Tuning a nanobody against a DUF4937 protein

The target was a DUF4937 domain-containing protein from a Verrucomicrobiota bacterium, and the sequence used may be just one domain of it.

Target sequence: MLAKWIAVDASNRAAFDEAQKRWSDLAEHDGFIAQVGGWVDAFPAKAGILGLWRSFGAYRQFMETGHAEIALQQKEICERIDITVAGVIMHINQPDPQLLAGSAACLRVSDVTLQPNSSPIFVARQLEIWNPALGSAEGMLGALVCRVDGNHDRFLAASFWRDRAALENFQATIFPATSKEAETDTYTKSLVSYHFALEPGWRVVKAH

The site centred on a helical stretch of the target comprising S119, P120, I121, V123, A124, R125, L127 and E128. Around it lay the strand residues I89, M90, H91 and R147, and the loop residues N117 and H152.

The binder was a 112-residue nanobody that initially had no reliable modelled position on the target.

Starting sequence: EVQLVESGGGLVQAGGSLRLSCVASGIIFPTEAQAWYRQPPGNERDWVATITPTKIPYADSVKGRFTVSRDNAKNTLYLQMNSLEPEDTATYYCWDLKPNIWGQGTLVTVSS

Predicted starting complex, target first:
């Protein structure tokens, strides 16, 4: 399974909102699972979009045959588009990504750059400390851990939340305690977090 | 000085089995975590499996075919590889968390 993470700078929010609603045809694409997104908290001109695909092959076929026209339209209304493609290596709580995308009210995406050659430390700490802590968090519906394609020391963690209050409580309580227990700052170089309510009009879920 | 030394690599036919060993010196197993990784020719190093105090998760590509075990009396980590495929051809590395070290690797070649 593949995750496509898109961080966008779009100062014309209305134009971007309208353009983002045009992706509804993704639901017909073979190997598509879901796409969700929203406006990033505290950054009114920044949006996050998470797309999920069954395989790199299905995603690549989509990029070759159906992507260009919609992408050209968005390129004219965005100041910056940062695309990250990553392979899913872990599922936490809910293994069905369609259920997560269909039911979550908000999303947290962590983009983690590790110290050189620290990916095995990250994997071990996720398995033993972070994943259990995240899985026990009240209101956490499910999460994905993904390795960035072509970068051994870069990972994405996407967690799906019932509501904003649950996510905020995790950030205030479980996150700092777990980070200390895992000694996370000893193997991470940087962490960028995106928190946002999911925009209903941007939601695309494969029907069957 | 802490060292990890892999052994047991070689040439094997598709459908065959192979057992890799990783002997540690300068540390005593069990430590917090150990892992197996592999690097296919011309590709990046990929995760195979991690052994922690509570669980032994595997990469999807090797689940049901590969088994990790550890013999603490021999200070040795093992990777049992069954039903080998040509895609399993790689240099296999063992890794330890504390200290954060790698072995030198052992080459596995699976012929069709």
């Amino acid at each position: 399974m593949l995750a496509k993470w898109i961080a966008v700078d779009a100062s014309n929010r209305a134009a971007f909102d309208e353009a983002q609603k045009r992706w509804s045809d993704l639901a017909e694409h073979d190997g598509f699972i879901a796409q969700v997104g929203g406006w990033v908290d505290a950054f009114p001109a920044k949006a996050g979009i998470l797309g999920l695909w069954r395989s790199f092959g299905a995603y690549r076929q989509f990029m070759e045959t159906g992507h260009a026209e919609i992408a050209l339209q968005q390129k004219e209304i965005c100041e910056r588009i940062d695309i990250t493609v990553a392979g899913v290596i872990m599922h936490i709580n809910q293994p069905d990504p369609q259920l997560l995308a269909g039911s979550a009210a908000c999303l947290r995406v962590s983009d983690v750059t590790l110290q050189p050659n620290s990916s095995p430390i990250f994997v071990a700490r996720q398995l033993e400390i972070w994943n259990p802590a995240l899985g026990s968090a009240e209101g956490m519906l499910g999460a994905l851990v993904c390795r960035v394609d072509g970068n051994h020391d870069r990972f994405l963690a996407a967690s799906f939340w019932r509501d904003r209050a649950a996510l905020e409580n995790f950030q205030a309580t479980i996150f700092p305690a777990t980070s200390k227990e895992a000694e996370t700052d000893t193997y991470t170089k940087s962490l960028v977090s995106y928190h946002f309510a999911l925009e209903p009009g941007w939601r695309v879920v494969k029907a069957h | 000085e802490v060292q990890l030394v892999e052994s047991g690599g070689g040439l094997v036919q598709a459908g065959g089995s192979l057992r890799l060993s990783c002997v540690a010196s300068g540390i005593i197993f069990p430590t917090e975590a150990q892992a197996w990784y592999r690097q296919p020719p011309g590709n990046e190093r990929d995760w195979v499996a991690t052994i922690t105090p509570t669980k032994i998760p595997y990469a999807d590509s090797v689940k049901g075919r590969f088994t990790v075990s550890r013999d603490n009396a021999k200070n040795t980590l093992y990777l049992q590889m069954n039903s080998l495929e040509p895609e399993d051809t790689a240099t296999y590395y063992c890794w330890d968390l504390k200290p954060n070290i790698w072995g030198q690797g052992t080459l596995v070649t699976v012929s069709s």

Every structure and binding change here came from a model's prediction of the interface, and none was measured. Each variant carried one substitution in the nanobody and was compared with the baseline, the best design up to that point. Residues are numbered sequentially along each chain, not by an antibody scheme.

1. N100G, in CDR3, was a predicted loss for binding. Glycine removed an amide side chain and probably loosened the loop, but neither design docked convincingly, so no contact could explain the drop. The starting sequence remained the baseline.

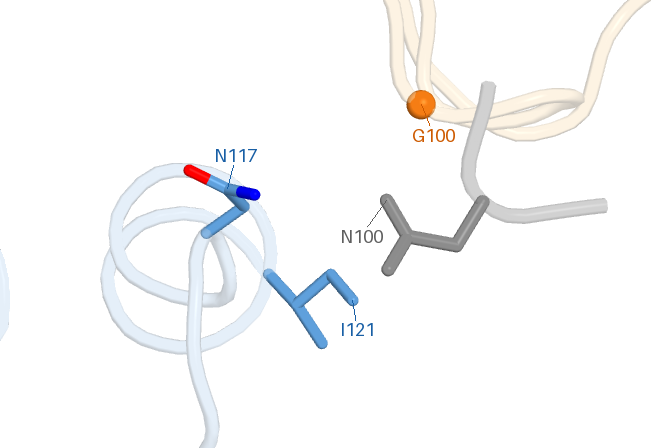
N100G near target N117 and I121, with the old side chain in gray, the new one in orange and the target's residues in blue. Dashes in these pictures mark polar contacts in a single prediction; the text follows the consensus of the predictions, so the two can differ.

2. Think of E32A, in CDR1, as a downgrade to predicted binding. It swapped a negative charge for a methyl group. The placement was uncertain both before and after, leaving the cause open, and E32 stayed.

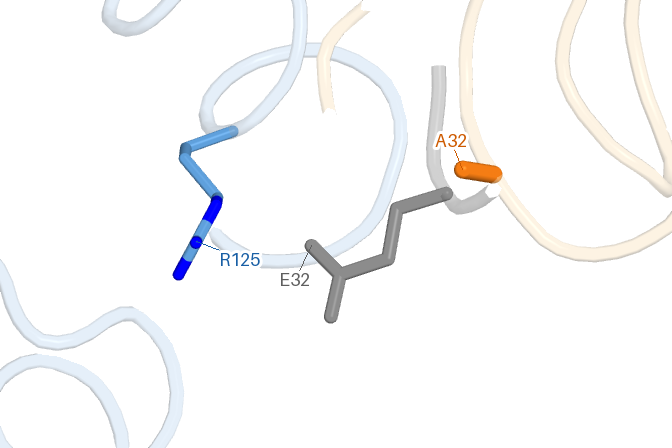
E32A beside target R125.

3. The L97I variant showed improved binding in the model. The nanobody now settled into a credible pose, with I97 in CDR3 resting against target I121. The two isomers are similarly hydrophobic, so shape or backbone preference probably made the difference. This became the baseline.

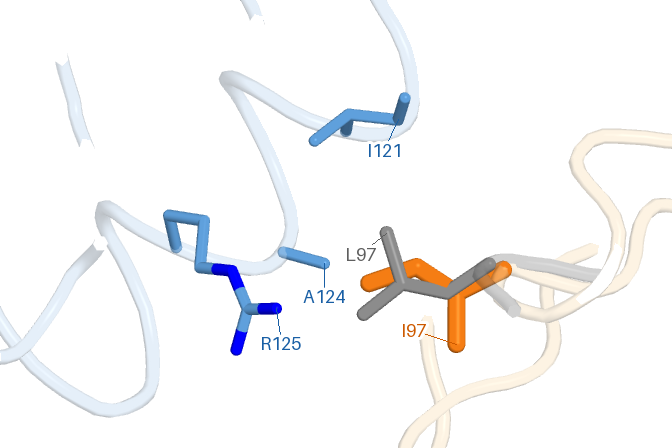
L97I with target I121, A124 and R125.

4. A33V, in CDR1, was a computed loss for binding. Alanine had grazed target A124, and valine brushed both A124 and E128. Meanwhile the nanobody lost E32's salt bridge to target R125, T50's packing on A124 and T52's hydrogen bond to E128. The extra bulk may have nudged those neighbours off the helix, and A33 was retained.

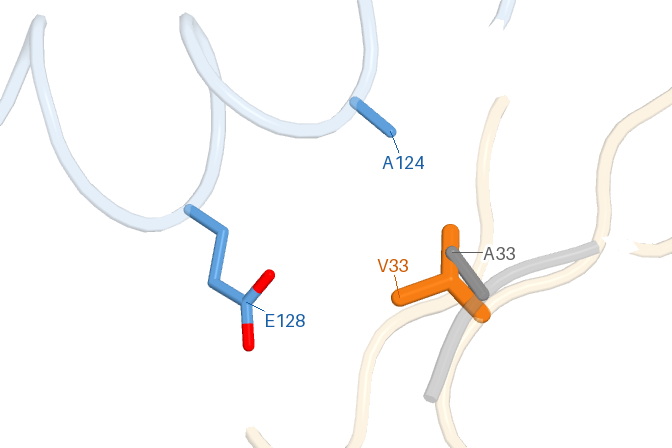
A33V next to target A124 and E128.

5. Think of N100Y as a large downgrade to expected binding. In the baseline, the nanobody's N100 hydrogen-bonded to the backbone of target N117 and leaned on I121. With tyrosine, the model could no longer place the nanobody reliably. Since glycine had also fared poorly, the spot seemed to suit a compact polar side chain, and asparagine stayed.

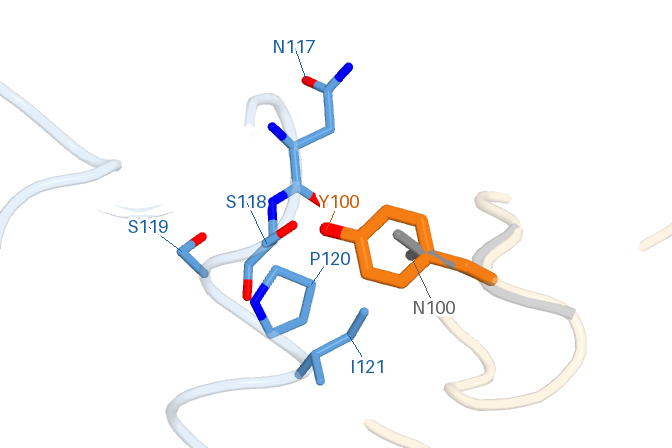
N100Y laid onto the earlier design's pose, near target N117, P120 and I121.

6. The T52V variant showed improved predicted binding. Threonine, in CDR2, had both hydrogen-bonded to target E128 and packed against it. Valine kept only the packing, and the nanobody's T54 lost its hydrogen bond to E128 too. Exposed hydrogen bonds compete with water, so a similarly shaped nonpolar group against the glutamate's carbon stem may have been worth more. V52 joined I97 in the baseline.

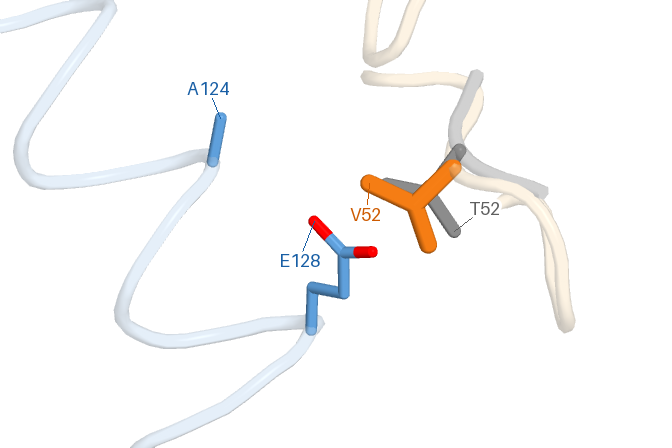
T52V with target A124 and E128.

7. K55L, in CDR2, was a large loss for modelled binding. Lysine had donated a hydrogen bond to the backbone of target L127, whereas the leucine variant had no dependable pose. Leucine lacks lysine's reach, charge and donor group, and the contacts could not say which mattered. K55 was kept.

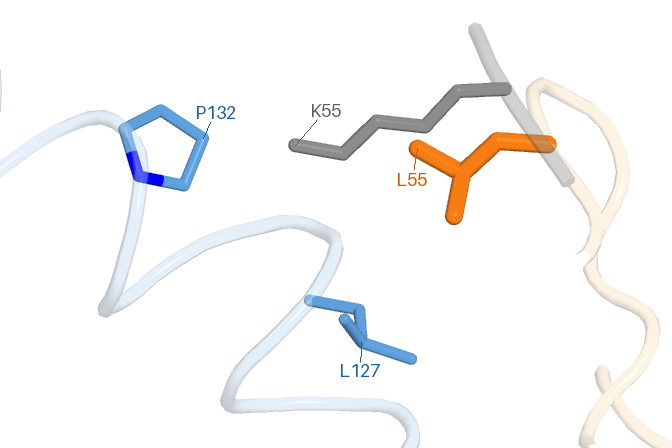
K55L near target L127 and P132.

8. Think of P53T, in CDR2, as a neutral edit for predicted binding. Proline had packed on target E128, and threonine hydrogen-bonded to it instead. The nanobody's V52 picked up target A124, while K55 let go of the L127 backbone. These exchanges apparently balanced out, and the baseline kept P53.

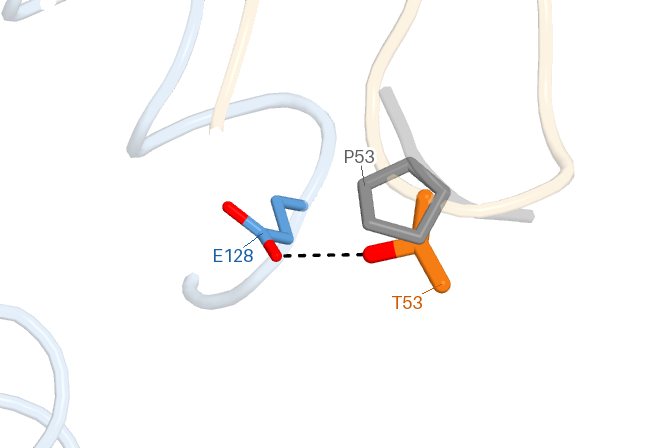
P53T beside target E128.

9. The W95F variant showed sharply reduced binding in the model. Tryptophan, at the base of CDR3, had covered target P120, I121 and A124. With phenylalanine, the docking became uncertain. The smaller ring was probably unable to span that hydrophobic patch, so W95 stayed.

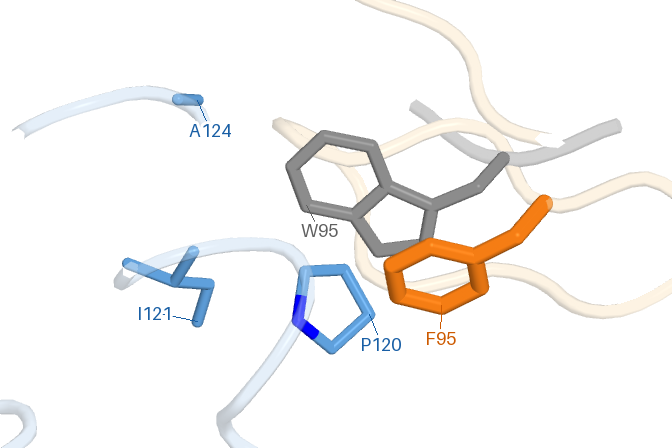
W95F against target P120, I121 and A124.

10. A33L was a large predicted loss for binding. Alanine's light touch on target A124 gave way to a design with no trustworthy pose. Valine had hurt an earlier baseline and leucine cost more here, suggesting very little room at this position. Alanine was kept again.

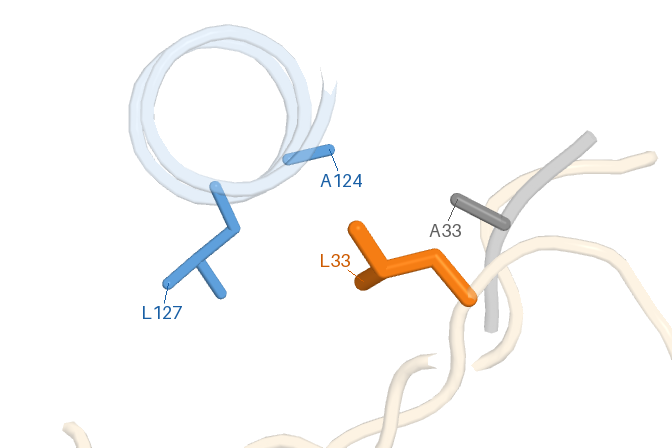
A33L near target A124 and L127.

11. Think of N100K as a steep downgrade to computed binding. Asparagine's hydrogen bond to the target N117 backbone and its packing on I121 were replaced by an unresolved pose. Lysine can donate hydrogen bonds too, but is longer and charged. Together with glycine and tyrosine, it pointed to a specific need for the short, neutral amide, which stayed.

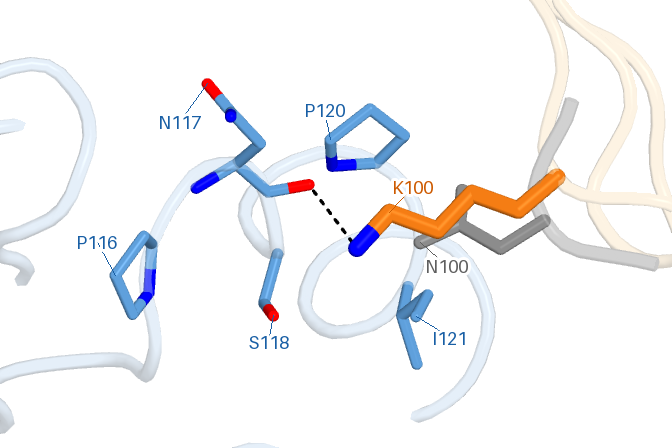
N100K with target P116, N117, P120 and I121.

12. The K98W variant showed greatly reduced predicted binding. Lysine, in CDR3, had sat close to target R125, an apparently unfavourable pairing of positive charges. Tryptophan removed that charge, yet the model lost confidence in the pose. The bulky ring may have crowded the interface or reshaped the loop, though the contacts did not settle this. K98 remained.

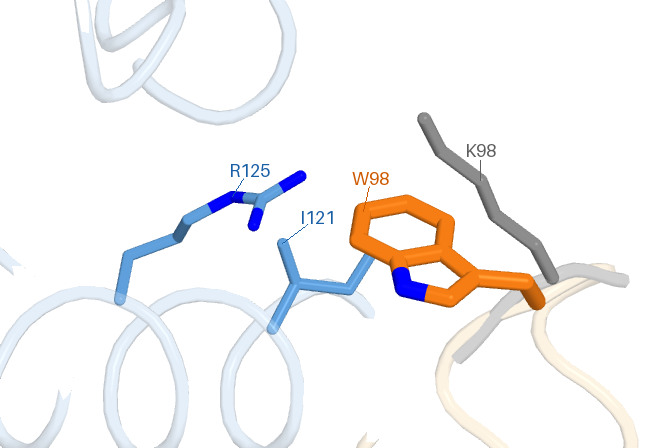
K98W laid onto the earlier design's pose, beside target I121 and R125.

13. P57G, in CDR2, was a large gain for predicted binding. Proline had packed on target L127, which glycine only skimmed. The nanobody's W47 and K55 also lost their contacts with L127, while V52 gained packing on target A124 and K98 no longer sat close to R125. A smaller, more flexible residue plausibly let the nanobody seat itself better along the helix. G57 entered the baseline alongside V52 and I97.

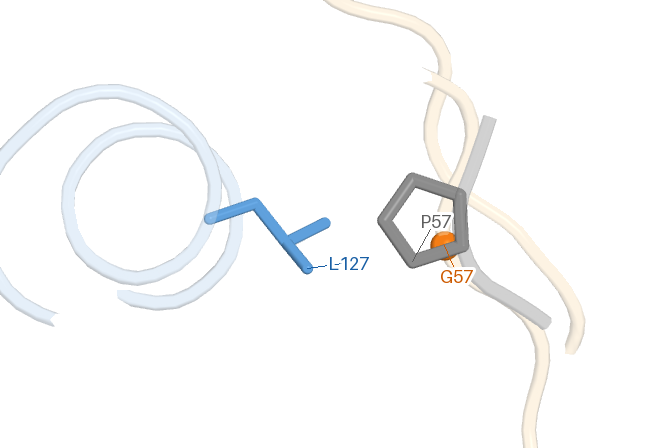
P57G next to target L127.

14. Think of G57Y as a downgrade to modelled binding. Where glycine had hardly reached target L127, tyrosine packed on it and hydrogen-bonded to its backbone. The nanobody's W47 returned to L127, and E44 bonded to the backbone of target G150. However, V52 lost A124 and K98 again approached target R125. This resembled the proline arrangement, suggesting that bulk here held the nanobody in a poorer position despite the added contacts. G57 stayed.

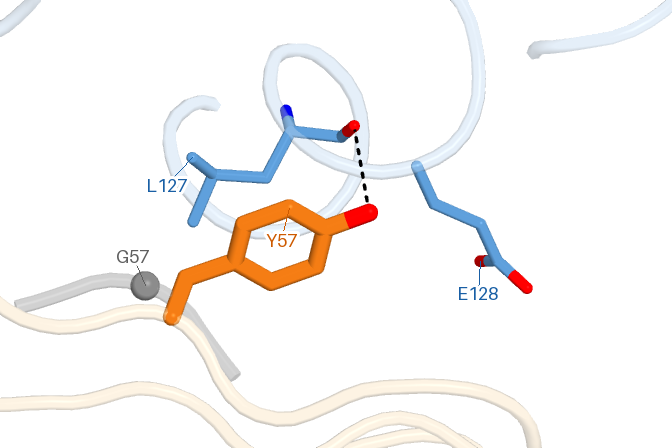
G57Y with target L127 and E128.

15. The I97W variant showed essentially unchanged binding in the model. Isoleucine had packed on target I121, and tryptophan extended across A124 and R125 as well. The position evidently had room for a large ring, but the wider contact brought no clear benefit. Nor did the contacts explain why leucine had done worse at the start. The baseline kept I97.

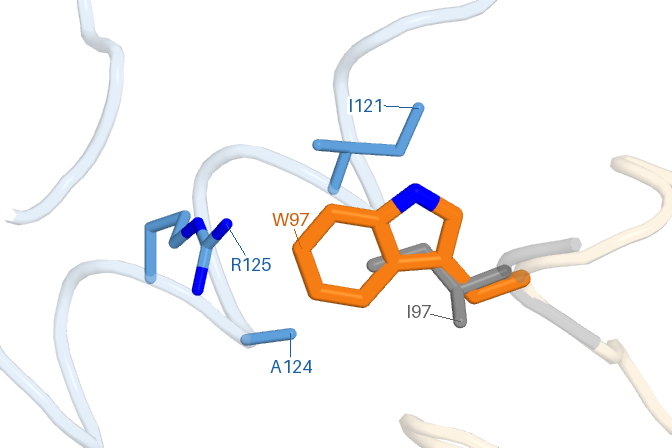
I97W against target I121, A124 and R125.

16. T54R, in CDR2, was predicted to be binding-neutral. Threonine had only grazed target E128, and arginine made no lasting contact with the target. Despite the opposite charges, no steady salt bridge formed, perhaps because the long side chain stayed in solvent. T54 was retained.

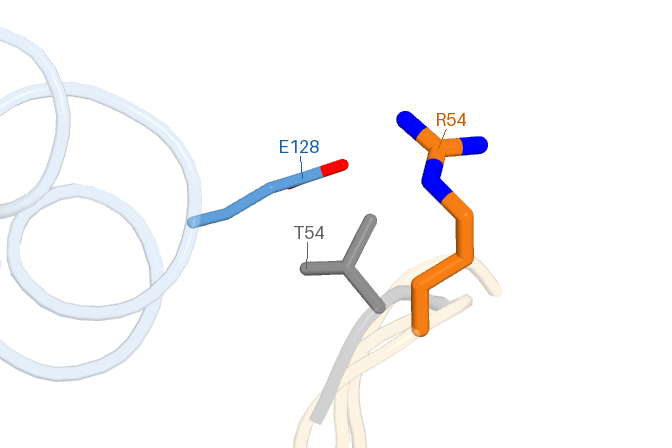
T54R near target E128.

The best design overall was variant 13, carrying T52V, P57G and L97I. Its predicted binding was far better than that of the starting nanobody, and its interface was modelled with confidence.

Final sequence: EVQLVESGGGLVQAGGSLRLSCVASGIIFPTEAQAWYRQPPGNERDWVATIVPTKIGYADSVKGRFTVSRDNAKNTLYLQMNSLEPEDTATYYCWDIKPNIWGQGTLVTVSS

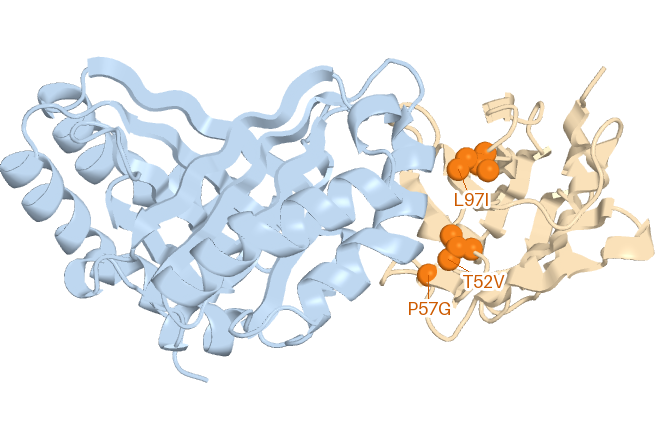
The whole final complex, with the target in pale blue, the nanobody in pale orange and the side chains that differ from the start as orange spheres.

For this target, the predictions favoured hydrophobic cover along the helix. At one end, the nanobody's Y37, W95 and W102 packed on target P120, with W95 and I97 on I121. Position 95 preferred tryptophan to phenylalanine, while 97 accepted isoleucine or tryptophan. Further along, the nanobody's W47 lay on target M90 and V123, T50 on A124 and L127, V52 on A124 and E128, and P53 on E128. Nonpolar valine was preferred at 52, and either proline or threonine served at 53.

Polar contacts framed that patch. The nanobody's N100 bonded to the target N117 backbone, and asparagine beat every alternative tried. In the framework, R45's backbone hydrogen-bonded to target R147 and D46 formed a salt bridge with it, though no framework contact was tested by substitution.

The predictions also favoured small residues beside the helix, namely alanine at nanobody position 33 and glycine at 57. They argued against bulk at either, against alanine at 32, and against trading K55 for leucine or K98 for tryptophan. Offering target E128 a new hydrogen bond or an opposite charge brought no predicted gain. How the nanobody sat on the helix appeared to matter more than how many contacts it made.